Side-chain replacements in a minibinder for YerC/YecD

The target was the TrpR-like protein YerC/YecD from the Terrabacteria group, possibly a single domain of it.

Target sequence: MEYKYKAMGEEINELYRAILKLNSIEECYKFFDDLCTINEIEAFGQRLEVAKLIDQKVTYQEIERRTGVSAATISKISKAYMYGPGGYKLIIEKLKD

Starting binder sequence: GELHLSLEQLKQLGDYFREQVEEDPEDEEAAELLNGSYPFYYNLAEPDPDDSPELLEEIAEDAQEFANEHREELEEGLAEVEAAQ

Modelled complex:
């Protein structure tokens, strides 16, 4: 396997098992509100929004205009999109279904 | 030979193509070149602390392939940047 995940271990596996038990947006709101700060939740949502725009080949200037996110930050999200293990591409495709 | 771009040249090209897209939003070539130039610049000039050397090497190799693939357009852009200085 060419890609090594950043954080691995039984505690991390248990977090993912918990996430896989969520069955509605309401349950997601409850769990992530307890788990995260508001800044963390907002950052995660913004990263996904930007990744979707990158997938659609929207220009960096237009992404900045729509989201207020800097070209430097957009580039970091693009790095994960292009060189990561395919997590953004995977979830973006599933969201189209 | 190959076209070798410095980080400064990548930034200048990104800024140049950003202006081209602003002047003509229908310019798909400029948009493509902007979307190449900026990510390569920011990811190589401002890497994350957790970026592995292997990842940075891969990004640099892709930046070189980008430069070679778009050589004529990038050389024209560099000439325009230099002429404006």

All structures and binding effects described here were computational predictions, with no experimental measurement behind them.

1. Scoring the replacement of binder aspartate 48 to glycine suggested essentially unchanged predicted binding. From its loop, Asp48 had packed against target Lys76 and formed salt bridges with both Lys76 and Lys79. Glycine only grazed those lysines, while binder Tyr42 gained a backbone hydrogen bond to target Lys76. The salt bridges may have been worth little, as is common near solvent, or the new bond may have offset their loss. The starting design remained the baseline.

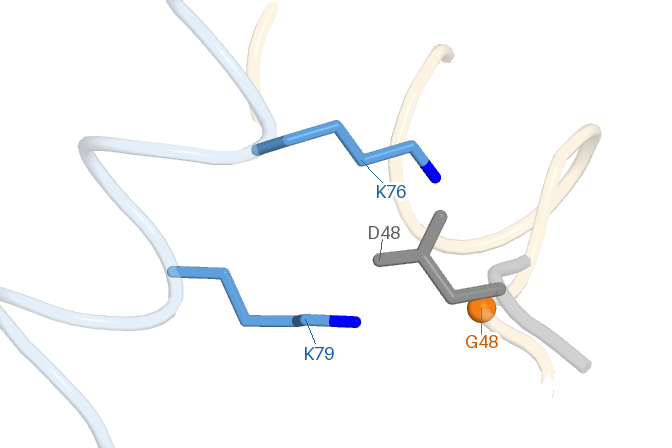
Aspartate 48 to glycine beside target Lys76 and Lys79, with the old side chain in gray, the new one in orange and target residues in blue. Throughout, dashed lines are the polar contacts of just the one model drawn; the discussion ignores those that don't recur across predictions.

2. With glutamate 22 to aspartate, leucine 34 to isoleucine and leucine 55 to alanine, affinity was estimated to be lower than the baseline's. Asp22 gained a hydrogen bond to target Gln61, and Ile34, like the leucine, made only glancing contact. In helix 3, Ala55 lost the leucine's packing on target Tyr83, and binder Asn43 stopped packing on target Ser75. Losing nonpolar contact with the tyrosine ring was a plausible cost, though it was not tested separately. None of the three was kept.

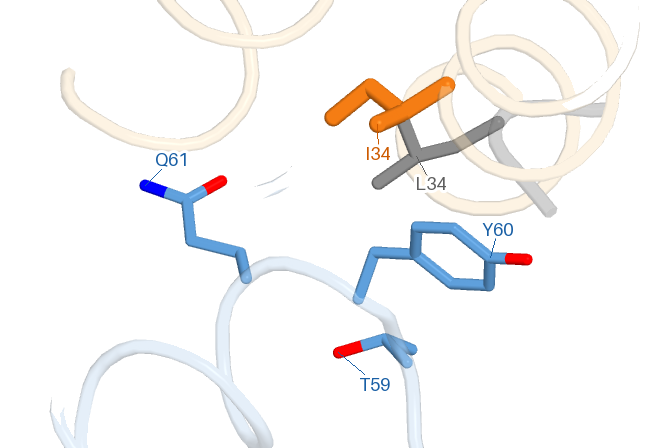
Leucine 34 to isoleucine near target Thr59, Tyr60 and Gln61.

3. The proline 39 to phenylalanine variant was predicted to bind much more strongly. In helix 2, the proline had packed on target Tyr60, whereas the phenylalanine reached target Ser78, Lys79, Met82 and Tyr83. Binder Tyr38 also gained a backbone hydrogen bond to target Ser75, although Asn43 lost its packing there. The ring likely suited the nonpolar surface offered by the methionine, the tyrosine and the hydrocarbon stem of the lysine. Removing a proline may also have steadied the helix. This variant became the baseline.

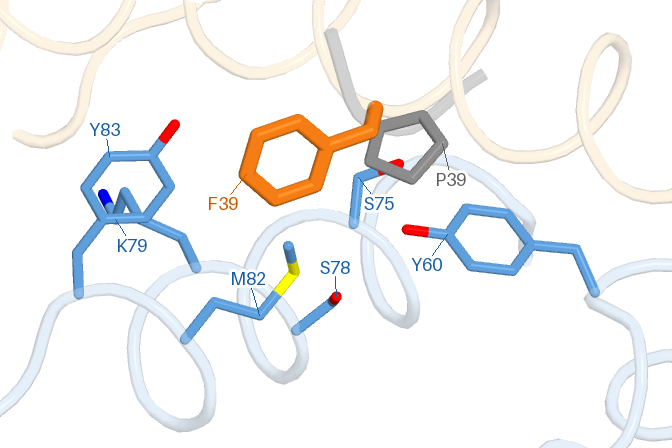
Proline 39 to phenylalanine with target Tyr60, Ser78, Lys79, Met82 and Tyr83.

4. Scoring arginine 18 to serine, glutamate 22 to leucine and glutamate 58 to aspartate together suggested little change in predicted binding. Ser18 traded a salt bridge with target Glu64 for hydrogen bonds to target Gln61. Leu22 largely lost contact with that glutamine, and the shorter Asp58 hardly reached target Tyr83. Meanwhile binder Leu34 and Asn35 gained contacts around target Thr59, and binder Tyr38 left target Ala71. Gains and losses appeared to balance, and the baseline was retained.

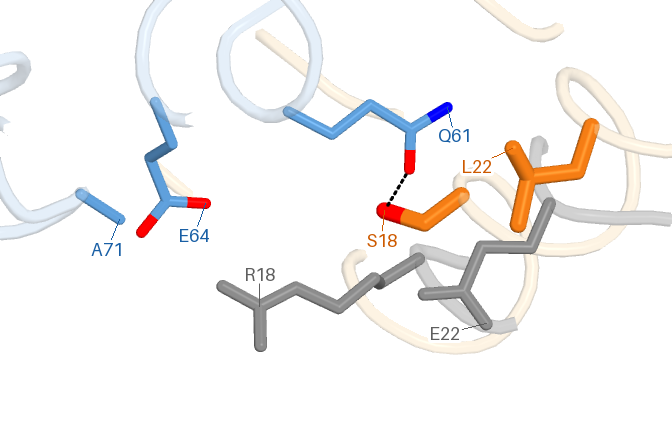
Arginine 18 to serine and glutamate 22 to leucine, shown with target Gln61 and Glu64.

5. The affinity of the phenylalanine 39 to tryptophan variant was estimated to be far below the baseline's. The complex could not be modelled with confidence, so there were no reliable new contacts to compare. One reasonable inference was that the larger double ring did not fit where phenylalanine had lain against target Ser78, Lys79, Met82 and Tyr83. Phe39 stayed.

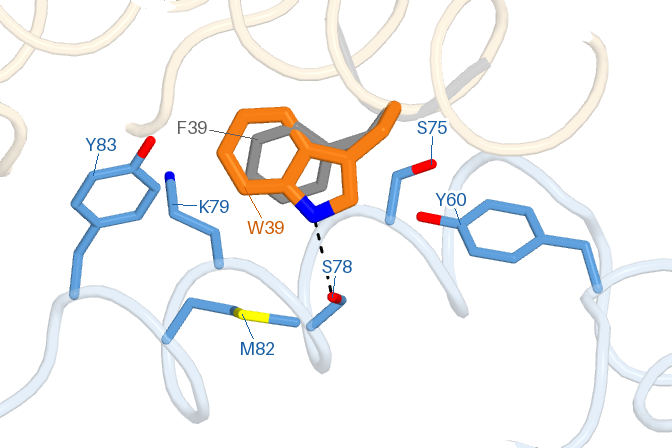
Phenylalanine 39 to tryptophan near target Ser78, Lys79, Met82 and Tyr83.

6. A variant combining phenylalanine 39 to tyrosine, tyrosine 42 to threonine and aspartate 48 to glutamate was expected to bind much less strongly. Again the placement of the binder was uncertain. Tyrosine would have added a polar hydroxyl to the ring at 39, while threonine removed the ring that had covered target Ala71, Ala72 and Ser75. Either could have been costly, but neither could be separated from the other or from the longer acid at 48. All three were discarded.

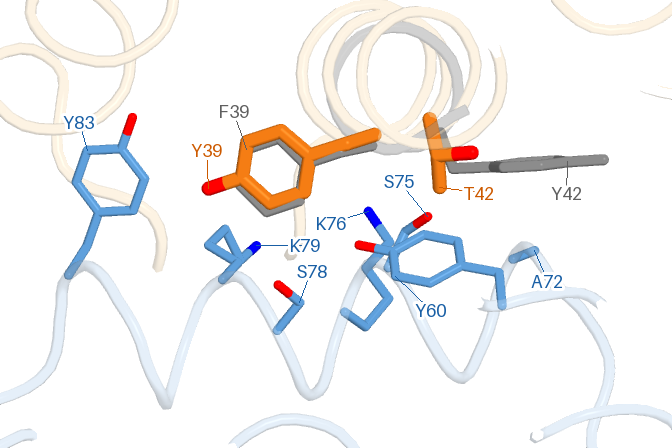
Phenylalanine 39 to tyrosine and tyrosine 42 to threonine near target Ala72, Ser75, Lys79 and Tyr83.

7. Scoring leucine 34 to tyrosine, phenylalanine 39 to leucine and asparagine 43 to lysine suggested much poorer binding in the modelled complex. Tyr34 packed on target Gln61 and hydrogen bonded to Glu64. Leu39 lay against target Tyr60 and Ser75, away from the phenylalanine's patch. Lys43 reached part of that patch, but gave up the asparagine's hydrogen bond to the target Ser75 backbone and brought a positive charge beside target Lys79. Binder Tyr38 and Glu46 lost contacts too. The rearrangement along helix 2 likely outweighed the gains at 34, and the baseline stood.

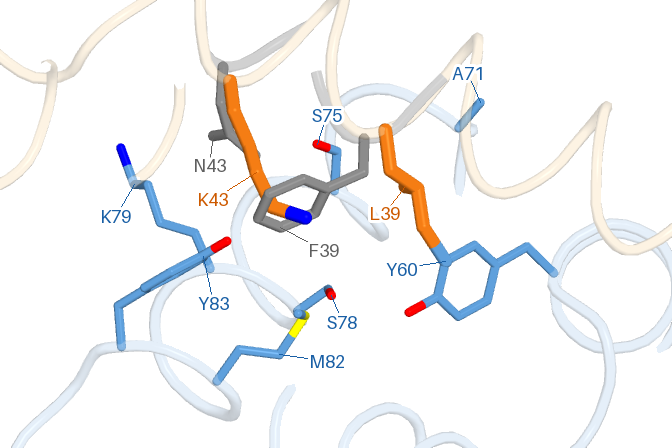
Phenylalanine 39 to leucine and asparagine 43 to lysine with target Tyr60, Ser75, Ser78, Lys79 and Tyr83.

8. For glutamate 58 to arginine, affinity was estimated to be close to the baseline's. Both side chains packed on target Tyr83 from helix 3. Since reversing the charge made little difference, the contact probably relied on the hydrocarbon stem that the two residues share. The replacement was not adopted in this trial.

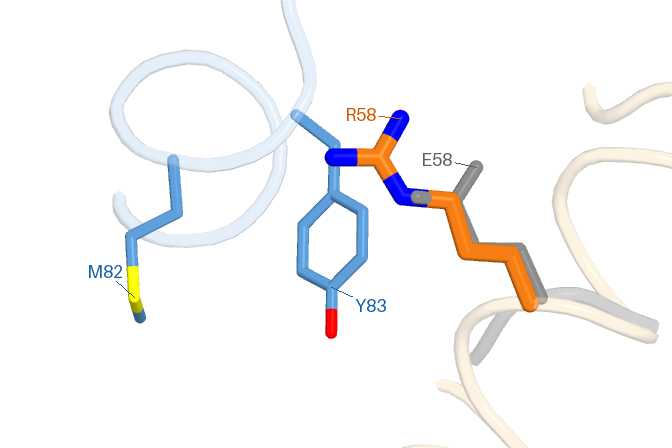
Glutamate 58 to arginine near target Met82 and Tyr83.

9. The variant with arginine 18 to alanine, aspartate 48 to glutamate and glutamate 58 to arginine was predicted to bind more strongly. Ala18 gave up the salt bridge to target Glu64 and made a backbone hydrogen bond to Gln61. Glu48 kept the packing on target Lys76 and the salt bridge to Lys79, but lost the bridge to Lys76, while Arg58 still packed on target Tyr83. Binder Asn35 gained contacts with target Val58 and Thr59, and binder Asn43 packed on target Ser75 again, though binder Tyr38 lost contacts with target Ala71 and Ser75. Arg58 alone had been neutral, so the gain likely came from 18, 48 or the combination. All three entered the new baseline.

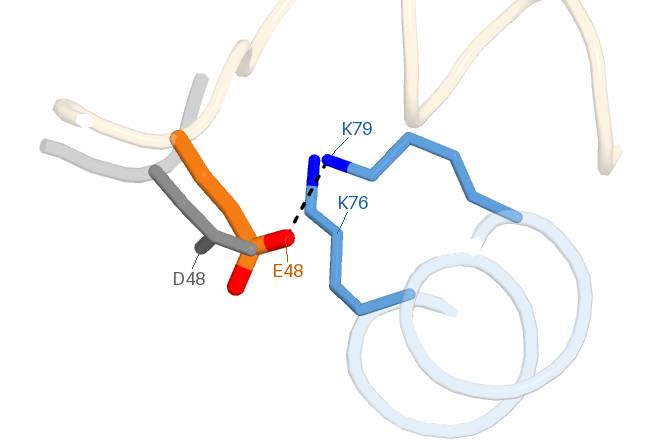
Aspartate 48 to glutamate beside target Lys76 and Lys79.

10. Scoring phenylalanine 39 to tryptophan on this baseline suggested much poorer predicted binding. This time the contacts could be read: tryptophan packed on target Ser78 and Met82 but no longer on Lys79 or Tyr83. Added packing between binder Glu48 and target Lys79 did not compensate. Together with trial 5, this suggested that the site selected for ring shape and that extra bulk did not help. Phe39 was retained.

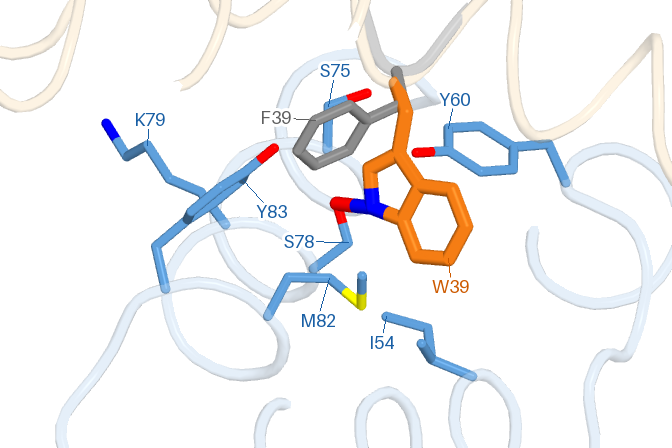
Phenylalanine 39 to tryptophan with target Ser78, Lys79, Met82 and Tyr83.

11. The leucine 34 to phenylalanine variant had a lower estimated affinity than the baseline. Leucine had packed on target Gln61, and the ring reached Tyr60 as well. Binder Val21 also gained contact with that glutamine. However, binder Asn35 lost its contacts with target Val58 and Thr59, and binder Tyr38 shifted from target Tyr60 to Ala71. The ring may have gained its own contact by displacing its neighbors on helix 2. Leu34 stayed.

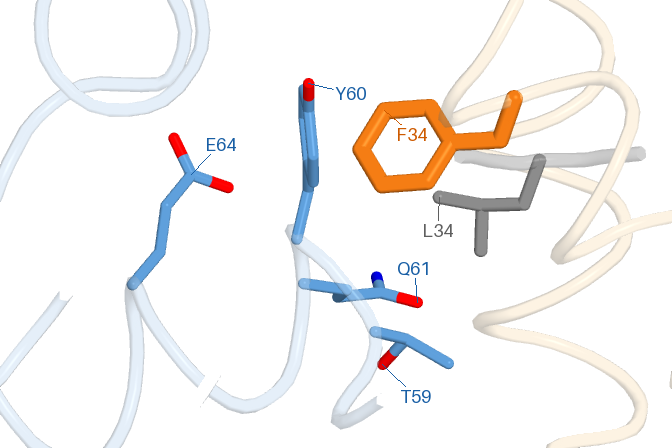
Leucine 34 to phenylalanine near target Thr59, Tyr60 and Gln61.

12. With alanine 18 to histidine, glutamate 22 to arginine and tyrosine 42 to lysine, the design was predicted to bind much less strongly. His18 packed on and hydrogen bonded to target Gln61, but Arg22 lost the glutamate's salt bridge with target Arg65. Lys42 only skimmed target Ala72 and Ser75, where tyrosine had packed broadly and made a backbone hydrogen bond to Lys76. Binder Asn43 also lost its hold on target Ser75. A flexible, charged chain was likely a poor cover for these small residues, although its share of the loss was unknown. The baseline was unchanged.

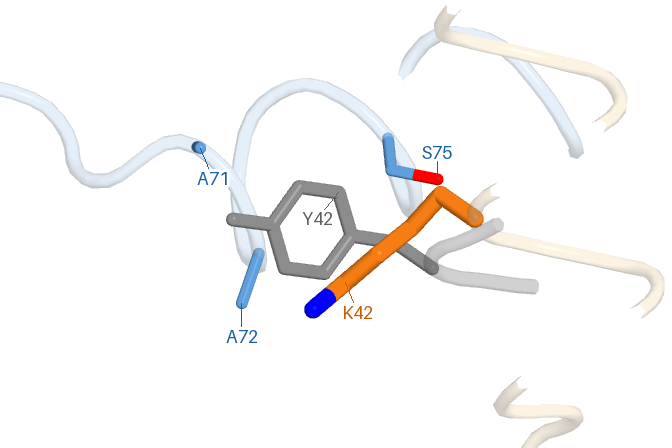
Tyrosine 42 to lysine against target Ala71, Ala72 and Ser75.

13. Scoring asparagine 43 to tyrosine, proline 47 to tryptophan and isoleucine 59 to tryptophan suggested much poorer binding in the modelled complex. Tyr43 packed on target Lys79 and Tyr83 but lost the hydrogen bond to the Ser75 backbone. Trp47 found no lasting contact, and Trp59 only brushed target Tyr83, where isoleucine had packed on both Lys79 and Tyr83. Binder Glu48 also lost both target lysines. Three large rings may have been more than this region could accommodate, and none was kept.

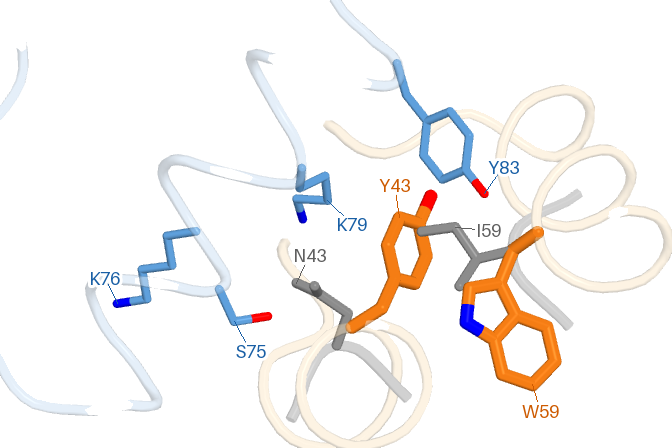
Asparagine 43 to tyrosine and isoleucine 59 to tryptophan with target Ser75, Lys79 and Tyr83.

14. For isoleucine 59 to glycine, affinity was estimated to fall below the baseline's. Glycine lost the packing on target Lys79 and nearly all contact with Tyr83, and binder Asp51 stopped packing on that lysine. New hydrogen bonds from binder Phe39 and Asn43 to target Ser75 did not make up the difference. This single replacement pointed to a need for nonpolar packing at 59, though glycine may also have loosened helix 3. Ile59 stayed.

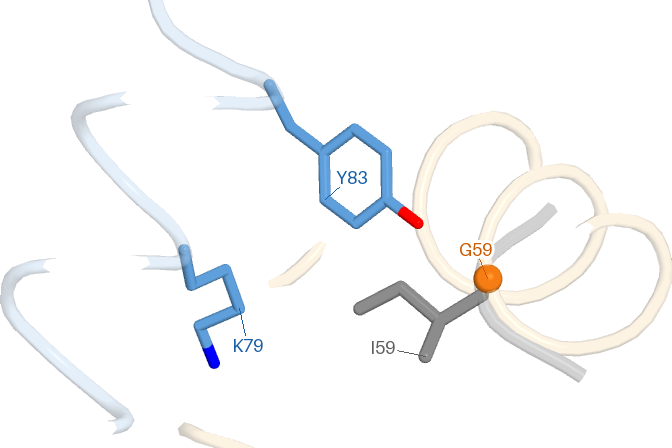
Isoleucine 59 to glycine beside target Lys79 and Tyr83.

15. The variant with glutamate 22 to glycine, asparagine 35 to lysine and arginine 58 to glutamine was expected to bind about as strongly as the baseline. Gly22 lost the salt bridge to target Arg65. Lys35 kept packing on target Tyr60 but lost the hydrogen bonds to the Val58 and Tyr60 backbone, and Gln58 still packed on target Tyr83. Binder Tyr38 regained target Ala71 and Ser75, perhaps compensating. The lost polar contacts thus seemed replaceable, which also made the Asn35 losses an incomplete explanation for trial 11. The baseline was retained.

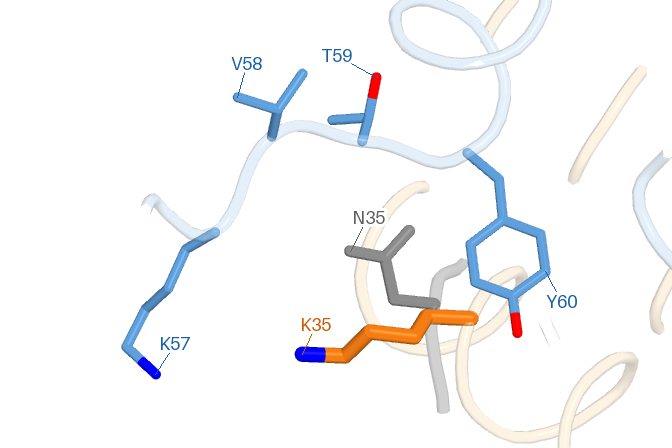
Asparagine 35 to lysine near target Val58, Thr59 and Tyr60.

16. Scoring alanine 31 to serine suggested essentially unchanged predicted binding. Both small side chains sat on helix 2 at the edge of the interface, just grazing target Thr59. The added hydroxyl formed no hydrogen bond with the target, so there was apparently little to gain or lose. Ala31 stayed.

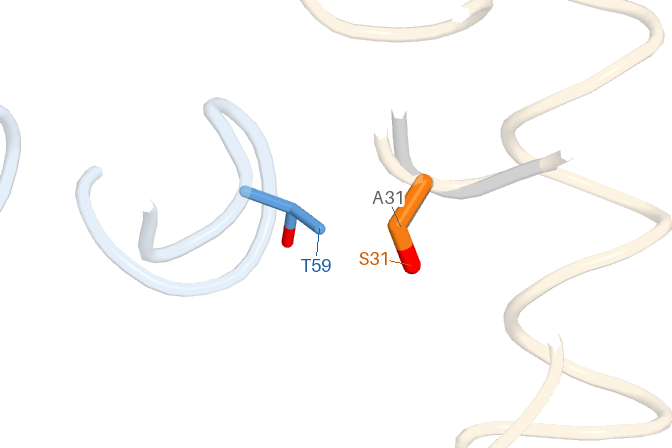
Alanine 31 to serine beside target Thr59.

17. The affinity of the alanine 18 to glutamate variant was estimated to be lower than the baseline's. Glutamate preserved the backbone hydrogen bond to target Gln61 and added packing against it, but placed a negative charge close to target Glu64. Repulsion between the two acids was the likely cost, consistent with arginine, serine and alanine all having been tolerated at this helix 1 position. Ala18 was retained.

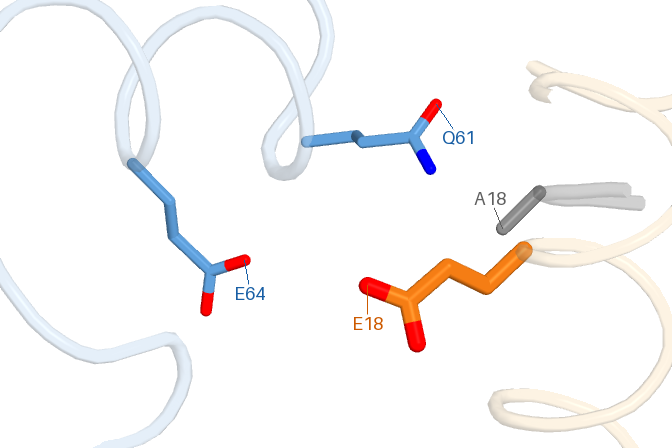
Alanine 18 to glutamate near target Gln61 and Glu64.

18. The glutamate 46 to leucine variant was predicted to bind about as strongly as the baseline. From the loop, Glu46 had made a backbone hydrogen bond to target Lys76, whereas leucine made no persistent contact. As in trial 1, a loop interaction with this lysine seemed dispensable, perhaps because water could take its place. The replacement was not kept.

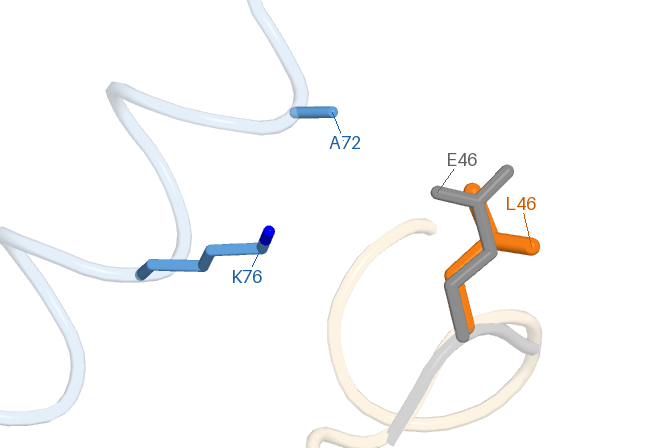
Glutamate 46 to leucine near target Ala72 and Lys76.

19. Scoring alanine 31 to glutamine, phenylalanine 39 to serine and aspartate 51 to leucine suggested much poorer predicted binding. Gln31 gained packing on target Thr59, and Leu51 still packed on target Lys79 but could not form the aspartate's salt bridge. Ser39 made only faint contacts and left target Met82 and Tyr83 altogether. Given trial 3, loss of the ring was the likeliest main cause, although the salt bridge may have contributed. None was kept.

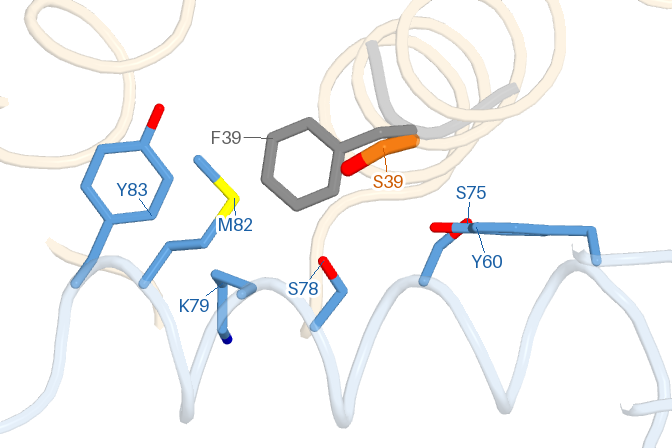
Phenylalanine 39 to serine with target Ser78, Lys79, Met82 and Tyr83.

The best design overall was the baseline set in trial 9, which carried arginine 18 to alanine, proline 39 to phenylalanine, aspartate 48 to glutamate and glutamate 58 to arginine. Its interface was modelled with confidence, and it was predicted to bind far better than the starting design.

Final binder sequence: GELHLSLEQLKQLGDYFAEQVEEDPEDEEAAELLNGSYFFYYNLAEPEPDDSPELLERIAEDAQEFANEHREELEEGLAEVEAAQ

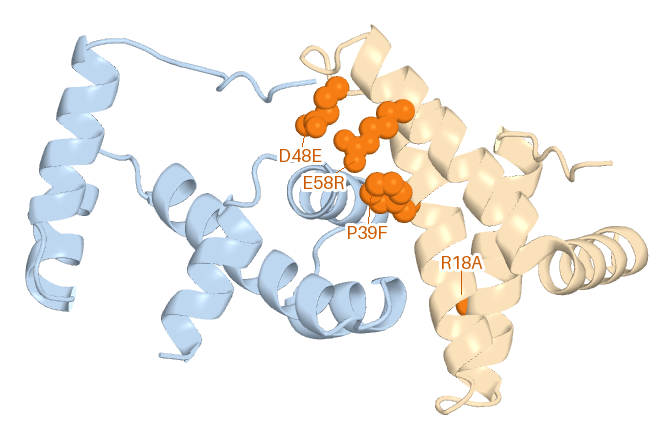
The whole final complex, with the target in pale blue, the binder in pale orange and the side chains that differ from the start as orange spheres.

Above all, the predictions favored phenylalanine at binder position 39, against target Ser78, Lys79, Met82 and Tyr83. Proline and tryptophan were much poorer there, as were combinations containing tyrosine, leucine or serine. They also favored a medium-sized nonpolar side chain, isoleucine, at binder 59, against target Lys79 and Tyr83. Further support appeared to come from binder Tyr42 over target Ala71, Ala72 and Ser75, binder Asn43 bonded to the target Ser75 backbone, and binder Leu55 on target Tyr83, though these were only changed in groups.

Around that core, the best design placed acids at binder 48 and 51 beside target Lys79, but several peripheral salt bridges and hydrogen bonds could be lost at little predicted cost. Binder positions 22, 31, 35, 46 and 58 tolerated some variation. What the predictions disfavored was an acid at binder 18 next to target Glu64, glycine at binder 59, and added bulk at binder 34 or 39, where a larger ring came at the expense of existing contacts.